Substitutions in a nanobody against a bacterial plasmid stabilization protein

The target was a bacterial plasmid stabilization protein, with the sequence: MNYWLHPGAQEDLREAAEFYREQGGTTLSRSLLAEFEHSVSLLLQYPGLGAIWRYGKRRLVMRRFRHALIYVVMGDQIRILAVAHHSRRPGYWRGRR

The starting nanobody, numbered sequentially along its chain, was: QVQLQESGGGLEQPGGSLRLSCATSGVIPSTNGEGWYRQAPGKQRELVATFKYTIFTKYADFVEGRFTISRDNAKNTVYLQMNGLRPEDTAVYYCHAYLSPAGSPRLYDYWGQGTQVTVSS

Co-folded model of the target and the binder:
């Protein structure tokens, strides 16, 4: 089982990394990466771990950051559609597939 | 179709510098990883440096701070700045990408043709 990062989720992750780099330098942005990769590793082992969420998606909250992974399971692939910050408008990722 | 094209290899003296370039052609909606590998004669291909998600870097231990990977997103080009070159850096350097081309969420491995780096002893 592998994972694919939607272009919108890649941009979400880039924006989060830049934000945390500005706030706490490379150490904080690398902590975000570590938490993201840990969350993805959990989804690769337990694809149903995230709560059933809106528009047919699933949601897994990242423990140490105010972000959630919005994803779907498509056969043998986890498709990460968003890395959604808590303050973003709900469902801004709705059209991502 | 996605193609990787390397350039910038050549002959250098110990302590010298080279900058490798890898240009990616084609439409690319997403990439999980990009980077550089090297292979010396009679040895296995080994990782040198990688970008994850175009933002997070990782280096092999033998790099010891001498090489820097970078990206020009407008040109879809990945660079490897190689400083403090040593004879043991002599190898063919390959660009690698693990990405999904346009119109597909499927991930594929892409390899460049390789560029020779030779550091005289």

All structures and outcomes below were computed, and none rests on a binding measurement.

Introduced into the starting design, p.Ser30Ile severely impaired predicted binding. Ser30, in CDR1, had hydrogen-bonded to the backbone of target Leu5 and packed against target Pro7. The variant could not be placed reliably, perhaps because isoleucine is bulkier and has no hydroxyl.

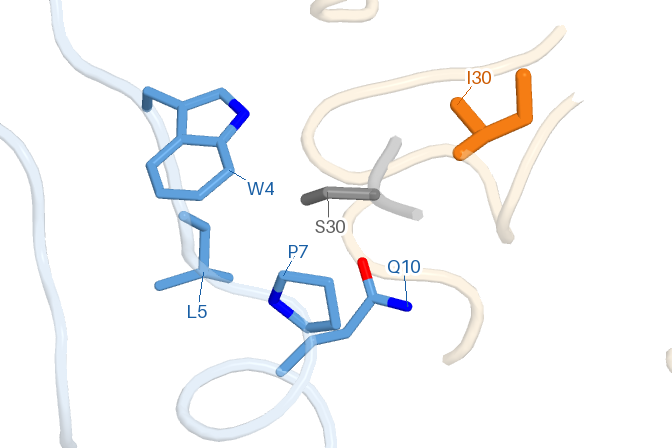
Binder p.Ser30Ile near target Trp4, Leu5, Pro7 and Gln10, with the old side chain gray, the new one orange and target residues blue. Here and below, any dashes link polar atoms that lie close in one sampled model; only those that persist from model to model count as bonds in the text.

On evaluation, p.Pro105Gly/p.Leu107Phe appeared to hurt predicted binding. Both original CDR3 residues had rested against target Trp4, and Pro105 had also contacted the target's Arg79 and Gln77. No dependable pose emerged. Glycine may have loosened the loop, but the two effects could not be separated.

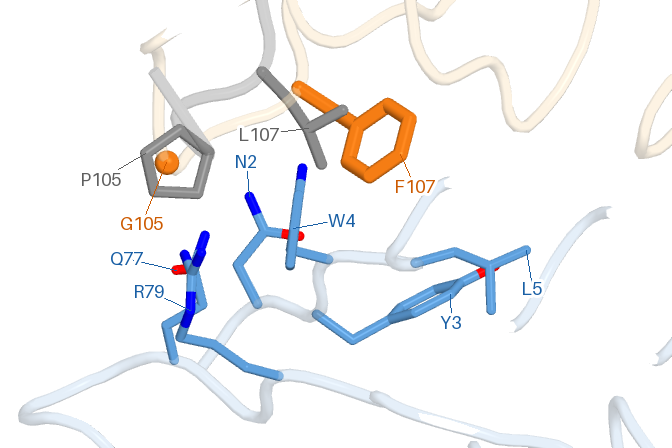
Binder p.Pro105Gly/p.Leu107Phe near target Trp4, Gln77 and Arg79.

Made alone, p.Leu107Tyr rendered the binder more potent in the prediction. Tyrosine kept leucine's packing on target Trp4 and added a hydrogen bond to the target's Leu5 backbone. This apparently outweighed the loss of binder Ser30's contact with target Pro7 and of contacts from binder Asn32 and Tyr53 to target Tyr3. The variant became the incumbent, the best design so far.

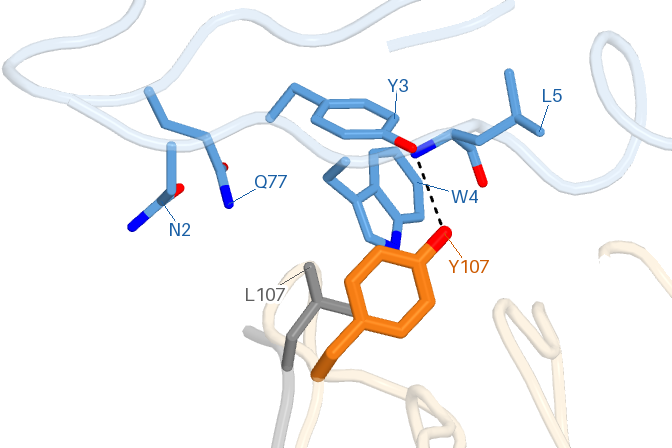
Binder p.Leu107Tyr near target Trp4 and Leu5.

Relative to the incumbent, p.Thr54Asn/p.Pro105Tyr likely made a tighter binder, as modelled. CDR2 position 54 only grazed target Gln10, before and after. Tyr105 preserved proline's contacts with target Trp4, Gln77 and Arg79 and reached target Arg97, packing against it and hydrogen-bonding to its backbone. Binder Tyr53 also gained a backbone hydrogen bond to target Gln10, and binder Phe56 packed on target Leu13. Aromatic rings suit arginine side chains, but neither substitution was tested alone. Both were carried forward.

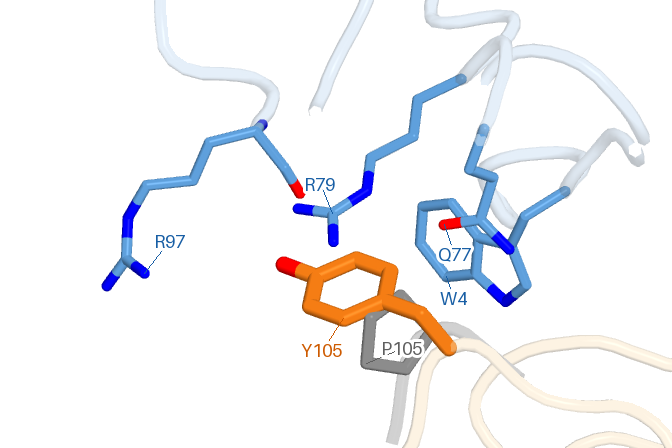
Binder p.Pro105Tyr near target Trp4, Gln77, Arg79 and Arg97.

When the binder took on p.Ser100Ile, the result was a large predicted loss of binding. Ser100, in CDR3, had hydrogen-bonded to target Trp4, which an isoleucine side chain cannot do. The resulting complex was too uncertain to interpret.

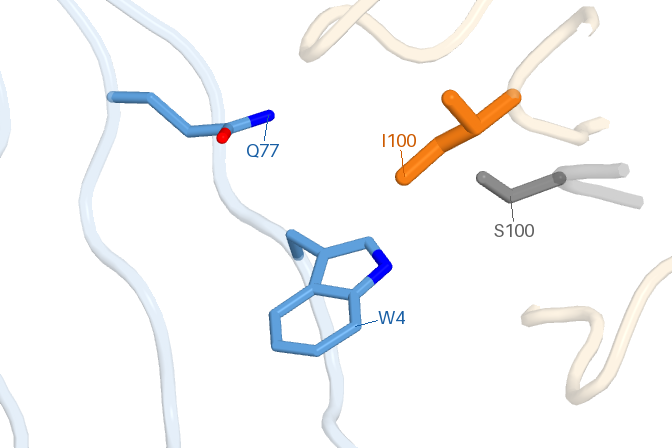
Binder p.Ser100Ile near target Trp4 and Gln77.

The binder was next changed by p.Ser30Arg, and a large computed impairment followed. In the incumbent, Ser30 lay against target Trp4 while bonding to the target's Leu5 backbone. Arginine, like isoleucine, gave no trustworthy pose. Since arginine can donate hydrogen bonds, the site probably required small size as well as polarity.

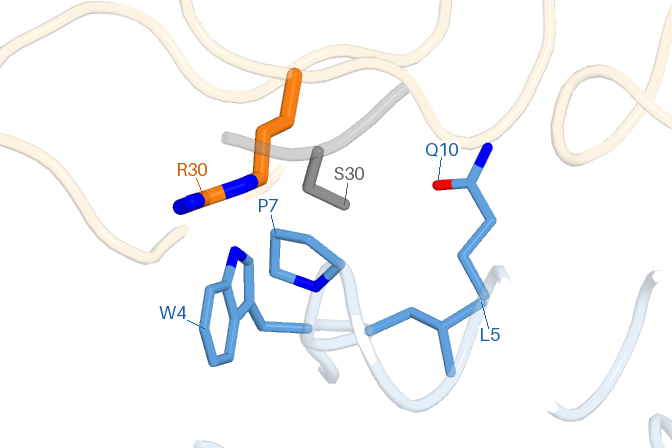
Binder p.Ser30Arg near target Trp4, Leu5 and Pro7.

Swapped into the incumbent, p.Pro29Met/p.Lys52Asn sharply reduced predicted binding. Pro29, in CDR1, had only brushed target Pro7, whereas Lys52, in CDR2, had formed a salt bridge with target Glu37. The binding mode became uncertain. Replacing lysine with a shorter, uncharged residue was the more plausible cause, although this was not isolated.

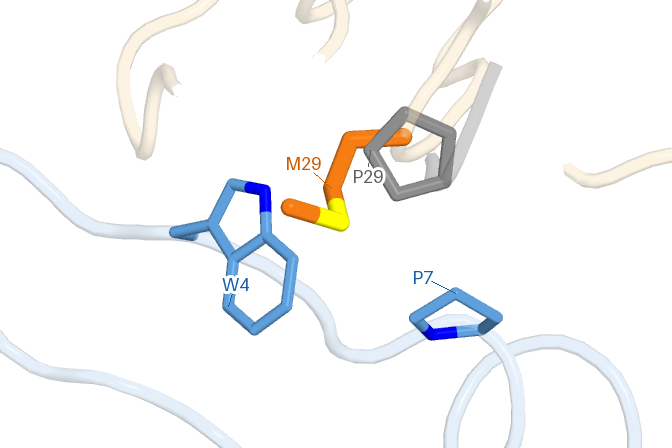
Binder p.Pro29Met near target Trp4 and Pro7.

An assessment of p.Pro29Leu suggested that it was neutral for predicted binding. Leucine packed on target Trp4 in place of proline's faint contact with target Pro7, but binder Thr31 lost its backbone hydrogen bond to target Gln10. Gain and loss may have cancelled, and the incumbent stayed.

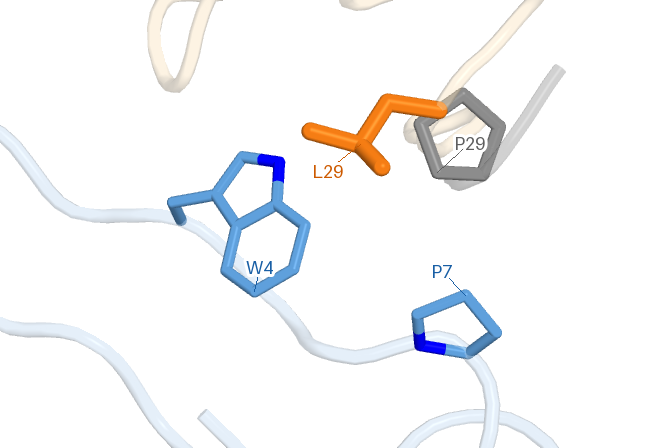
Binder p.Pro29Leu near target Trp4 and Pro7.

The pair p.Ser30Thr/p.Tyr107Gly rendered the binder far less potent in the model. Both positions lost their packing on target Trp4 and their hydrogen bonds to the target's Leu5 backbone, leaving Thr30 glancing off Trp4 and Gly107 off target Asn2. The binder shifted, and its Thr31, Thr57 and Ser100 lost hydrogen bonds to target Gln10, Arg30 and Trp4, respectively. New packing of binder Asn32 and Tyr53 on target Tyr3 evidently did not compensate. Either substitution could have been responsible.

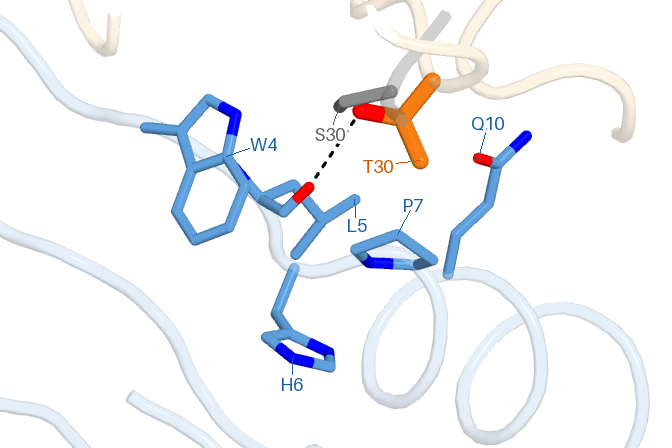
Binder p.Ser30Thr near target Trp4, Leu5 and Pro7.

Compared with the incumbent, p.Pro29Ala/p.Thr57Val was predicted to make a much looser binder. Alanine, like proline, scarcely met target Pro7. In CDR2, Thr57 had made a backbone hydrogen bond to target Arg30, while valine held no stable contact. Because valine has the same backbone groups, any effect on that bond was presumably indirect.

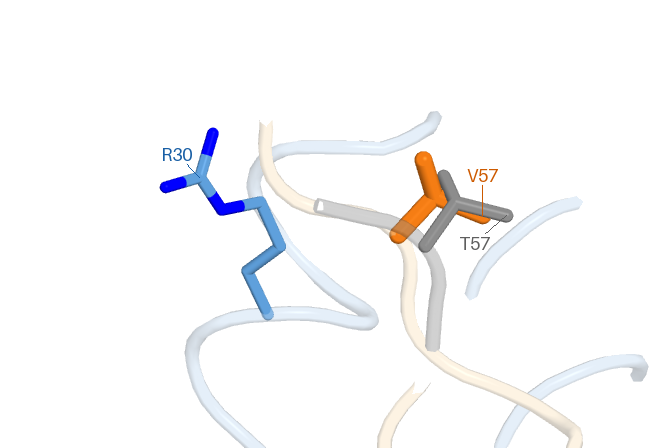
Binder p.Thr57Val near target Arg30.

When the binder acquired p.Thr57Pro, the result was an improvement in predicted binding. Proline also gave up the hydrogen bond and only skimmed target Arg30, so losing that bond could not alone explain the preceding step. Binder Tyr53 gained packing on target Glu37. Proline's restricted backbone may have steadied CDR2, though the contacts did not establish this. The variant became the incumbent.

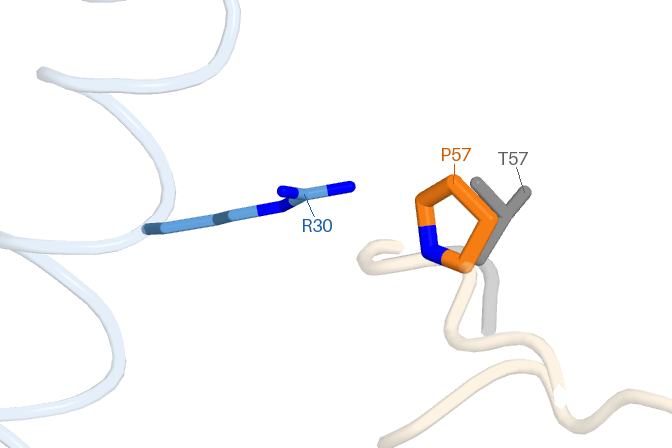
Binder p.Thr57Pro near target Arg30.

The binder was then altered by p.Ala102Glu, with no net effect on computed binding. Neither residue at this CDR3 position engaged the target consistently, so the added charge apparently had no partner. Binder Phe56 lost its packing on target Ser29 at no evident cost. The substitution was not kept.

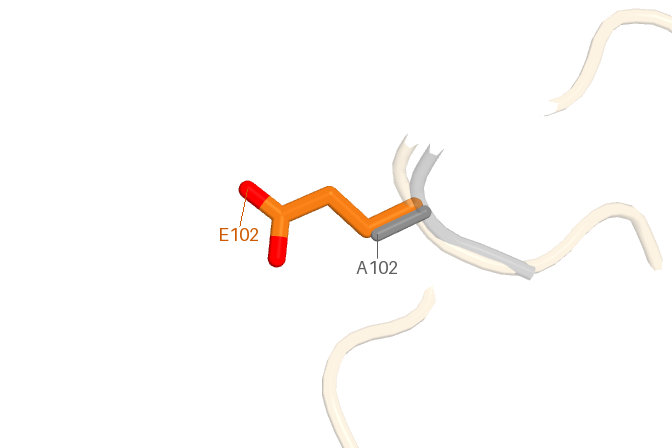
Binder p.Ala102Glu, with no target residue near enough to draw.

Placed in the incumbent, p.Pro29Ala/p.Asn32Tyr left predicted binding about the same. Ala29 remained peripheral, and CDR1 position 32 traded a hydrogen bond to target Tyr3 for packing against it. Packing on target Glu37 passed from binder Tyr53 to Lys52, while binder Thr31 and Phe56 lost contacts with target Gln10 and Ser29, respectively. The pair was not adopted, but the tolerance of Ala29 here hinted that valine had caused the loss with p.Pro29Ala/p.Thr57Val.

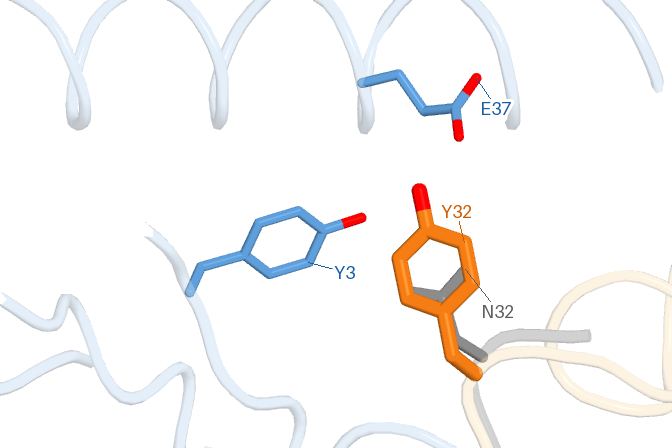
Binder p.Asn32Tyr near target Tyr3 and Glu37.

On evaluation, p.Ser100Gly appeared to hurt predicted binding badly. It removed the hydroxyl that had bonded to target Trp4, and no reliable pose was found. As both a smaller and a larger replacement fared poorly, the missing hydrogen bond seemed a better explanation than crowding.

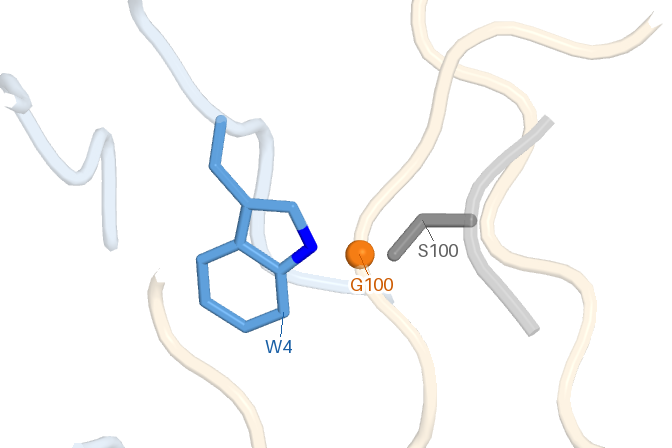
Binder p.Ser100Gly near target Trp4.

The substitution p.Leu99Ile rendered the binder less potent in the prediction. This CDR3 position had no lasting target contact with either residue. Binder Asn32 lost its hydrogen bond to target Tyr3 and binder Phe56 its contact with target Ser29, while binder Ser30 regained packing on target Pro7. Branching nearer the backbone may have disturbed the loop, but the contacts gave no direct explanation.

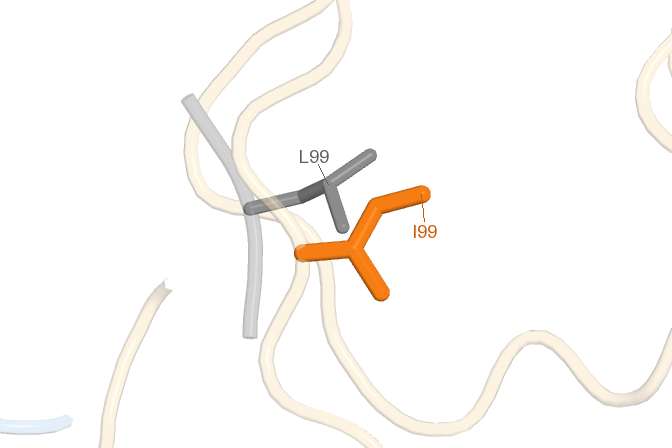
Binder p.Leu99Ile, with no target residue near enough to draw.

Relative to the incumbent, p.Ile55Ala likely made a far looser binder, as modelled. Ile55, in CDR2, had packed against Leu13 and Arg14 on a target helix. The variant had no credible pose, probably because a methyl group could not cover that surface.

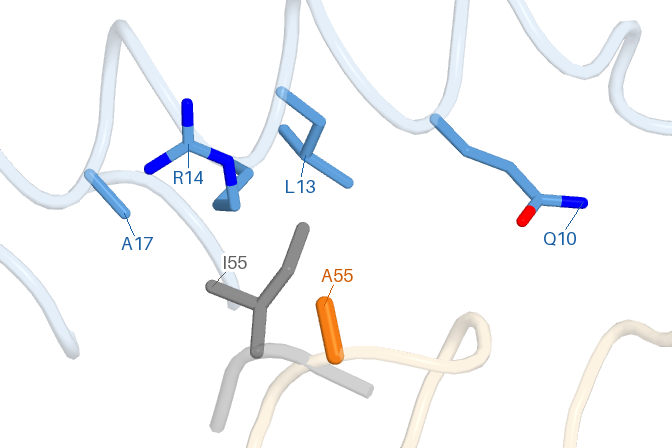
Binder p.Ile55Ala near target Gln10, Leu13, Arg14 and Ala17.

The best design carried p.Thr54Asn/p.Thr57Pro/p.Pro105Tyr/p.Leu107Tyr. It had a confidently modelled interface and far better predicted binding than the starting nanobody. Its sequence was: QVQLQESGGGLEQPGGSLRLSCATSGVIPSTNGEGWYRQAPGKQRELVATFKYNIFPKYADFVEGRFTISRDNAKNTVYLQMNGLRPEDTAVYYCHAYLSPAGSYRYYDYWGQGTQVTVSS

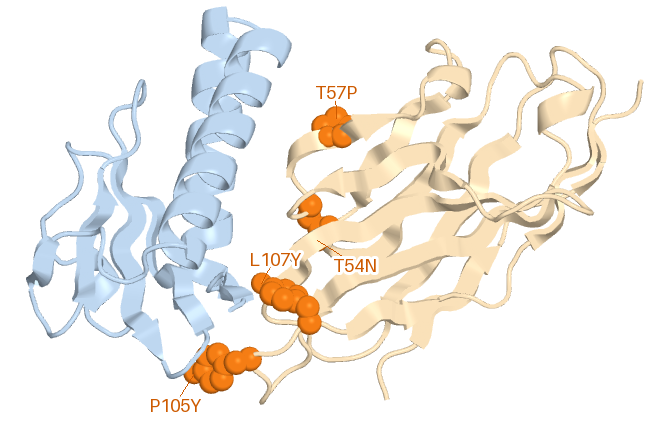
The final complex, with the target pale blue, the binder pale orange and the side chains that differ from the start as orange spheres.

The predictions favored a binder that gripped two parts of the target. Along the strand holding target Trp4 and Leu5, they favored small hydroxyl side chains at binder Ser30 and Ser100, and a tyrosine at 107 that both packed and hydrogen-bonded. Binder Tyr105, gained together with Asn54, extended this patch to target Arg79 and Arg97. On the target's helices, they favored a bulky hydrophobic residue at binder position 55, proline at 57 and, less certainly, a positive charge at 52 facing target Glu37. Binder Tyr53 and Phe56, never varied, supplied broad aromatic packing around target Leu13 and Leu33.

Binder positions 29, 32 and 102 tolerated some change without predicted benefit. The predictions disfavored enlarging Ser30, removing the Ser100 hydroxyl, shrinking Ile55 and placing isoleucine at 99. Glycine at 105 or 107, asparagine at 52 and valine at 57 were also suspect, although each appeared only in a double substitution.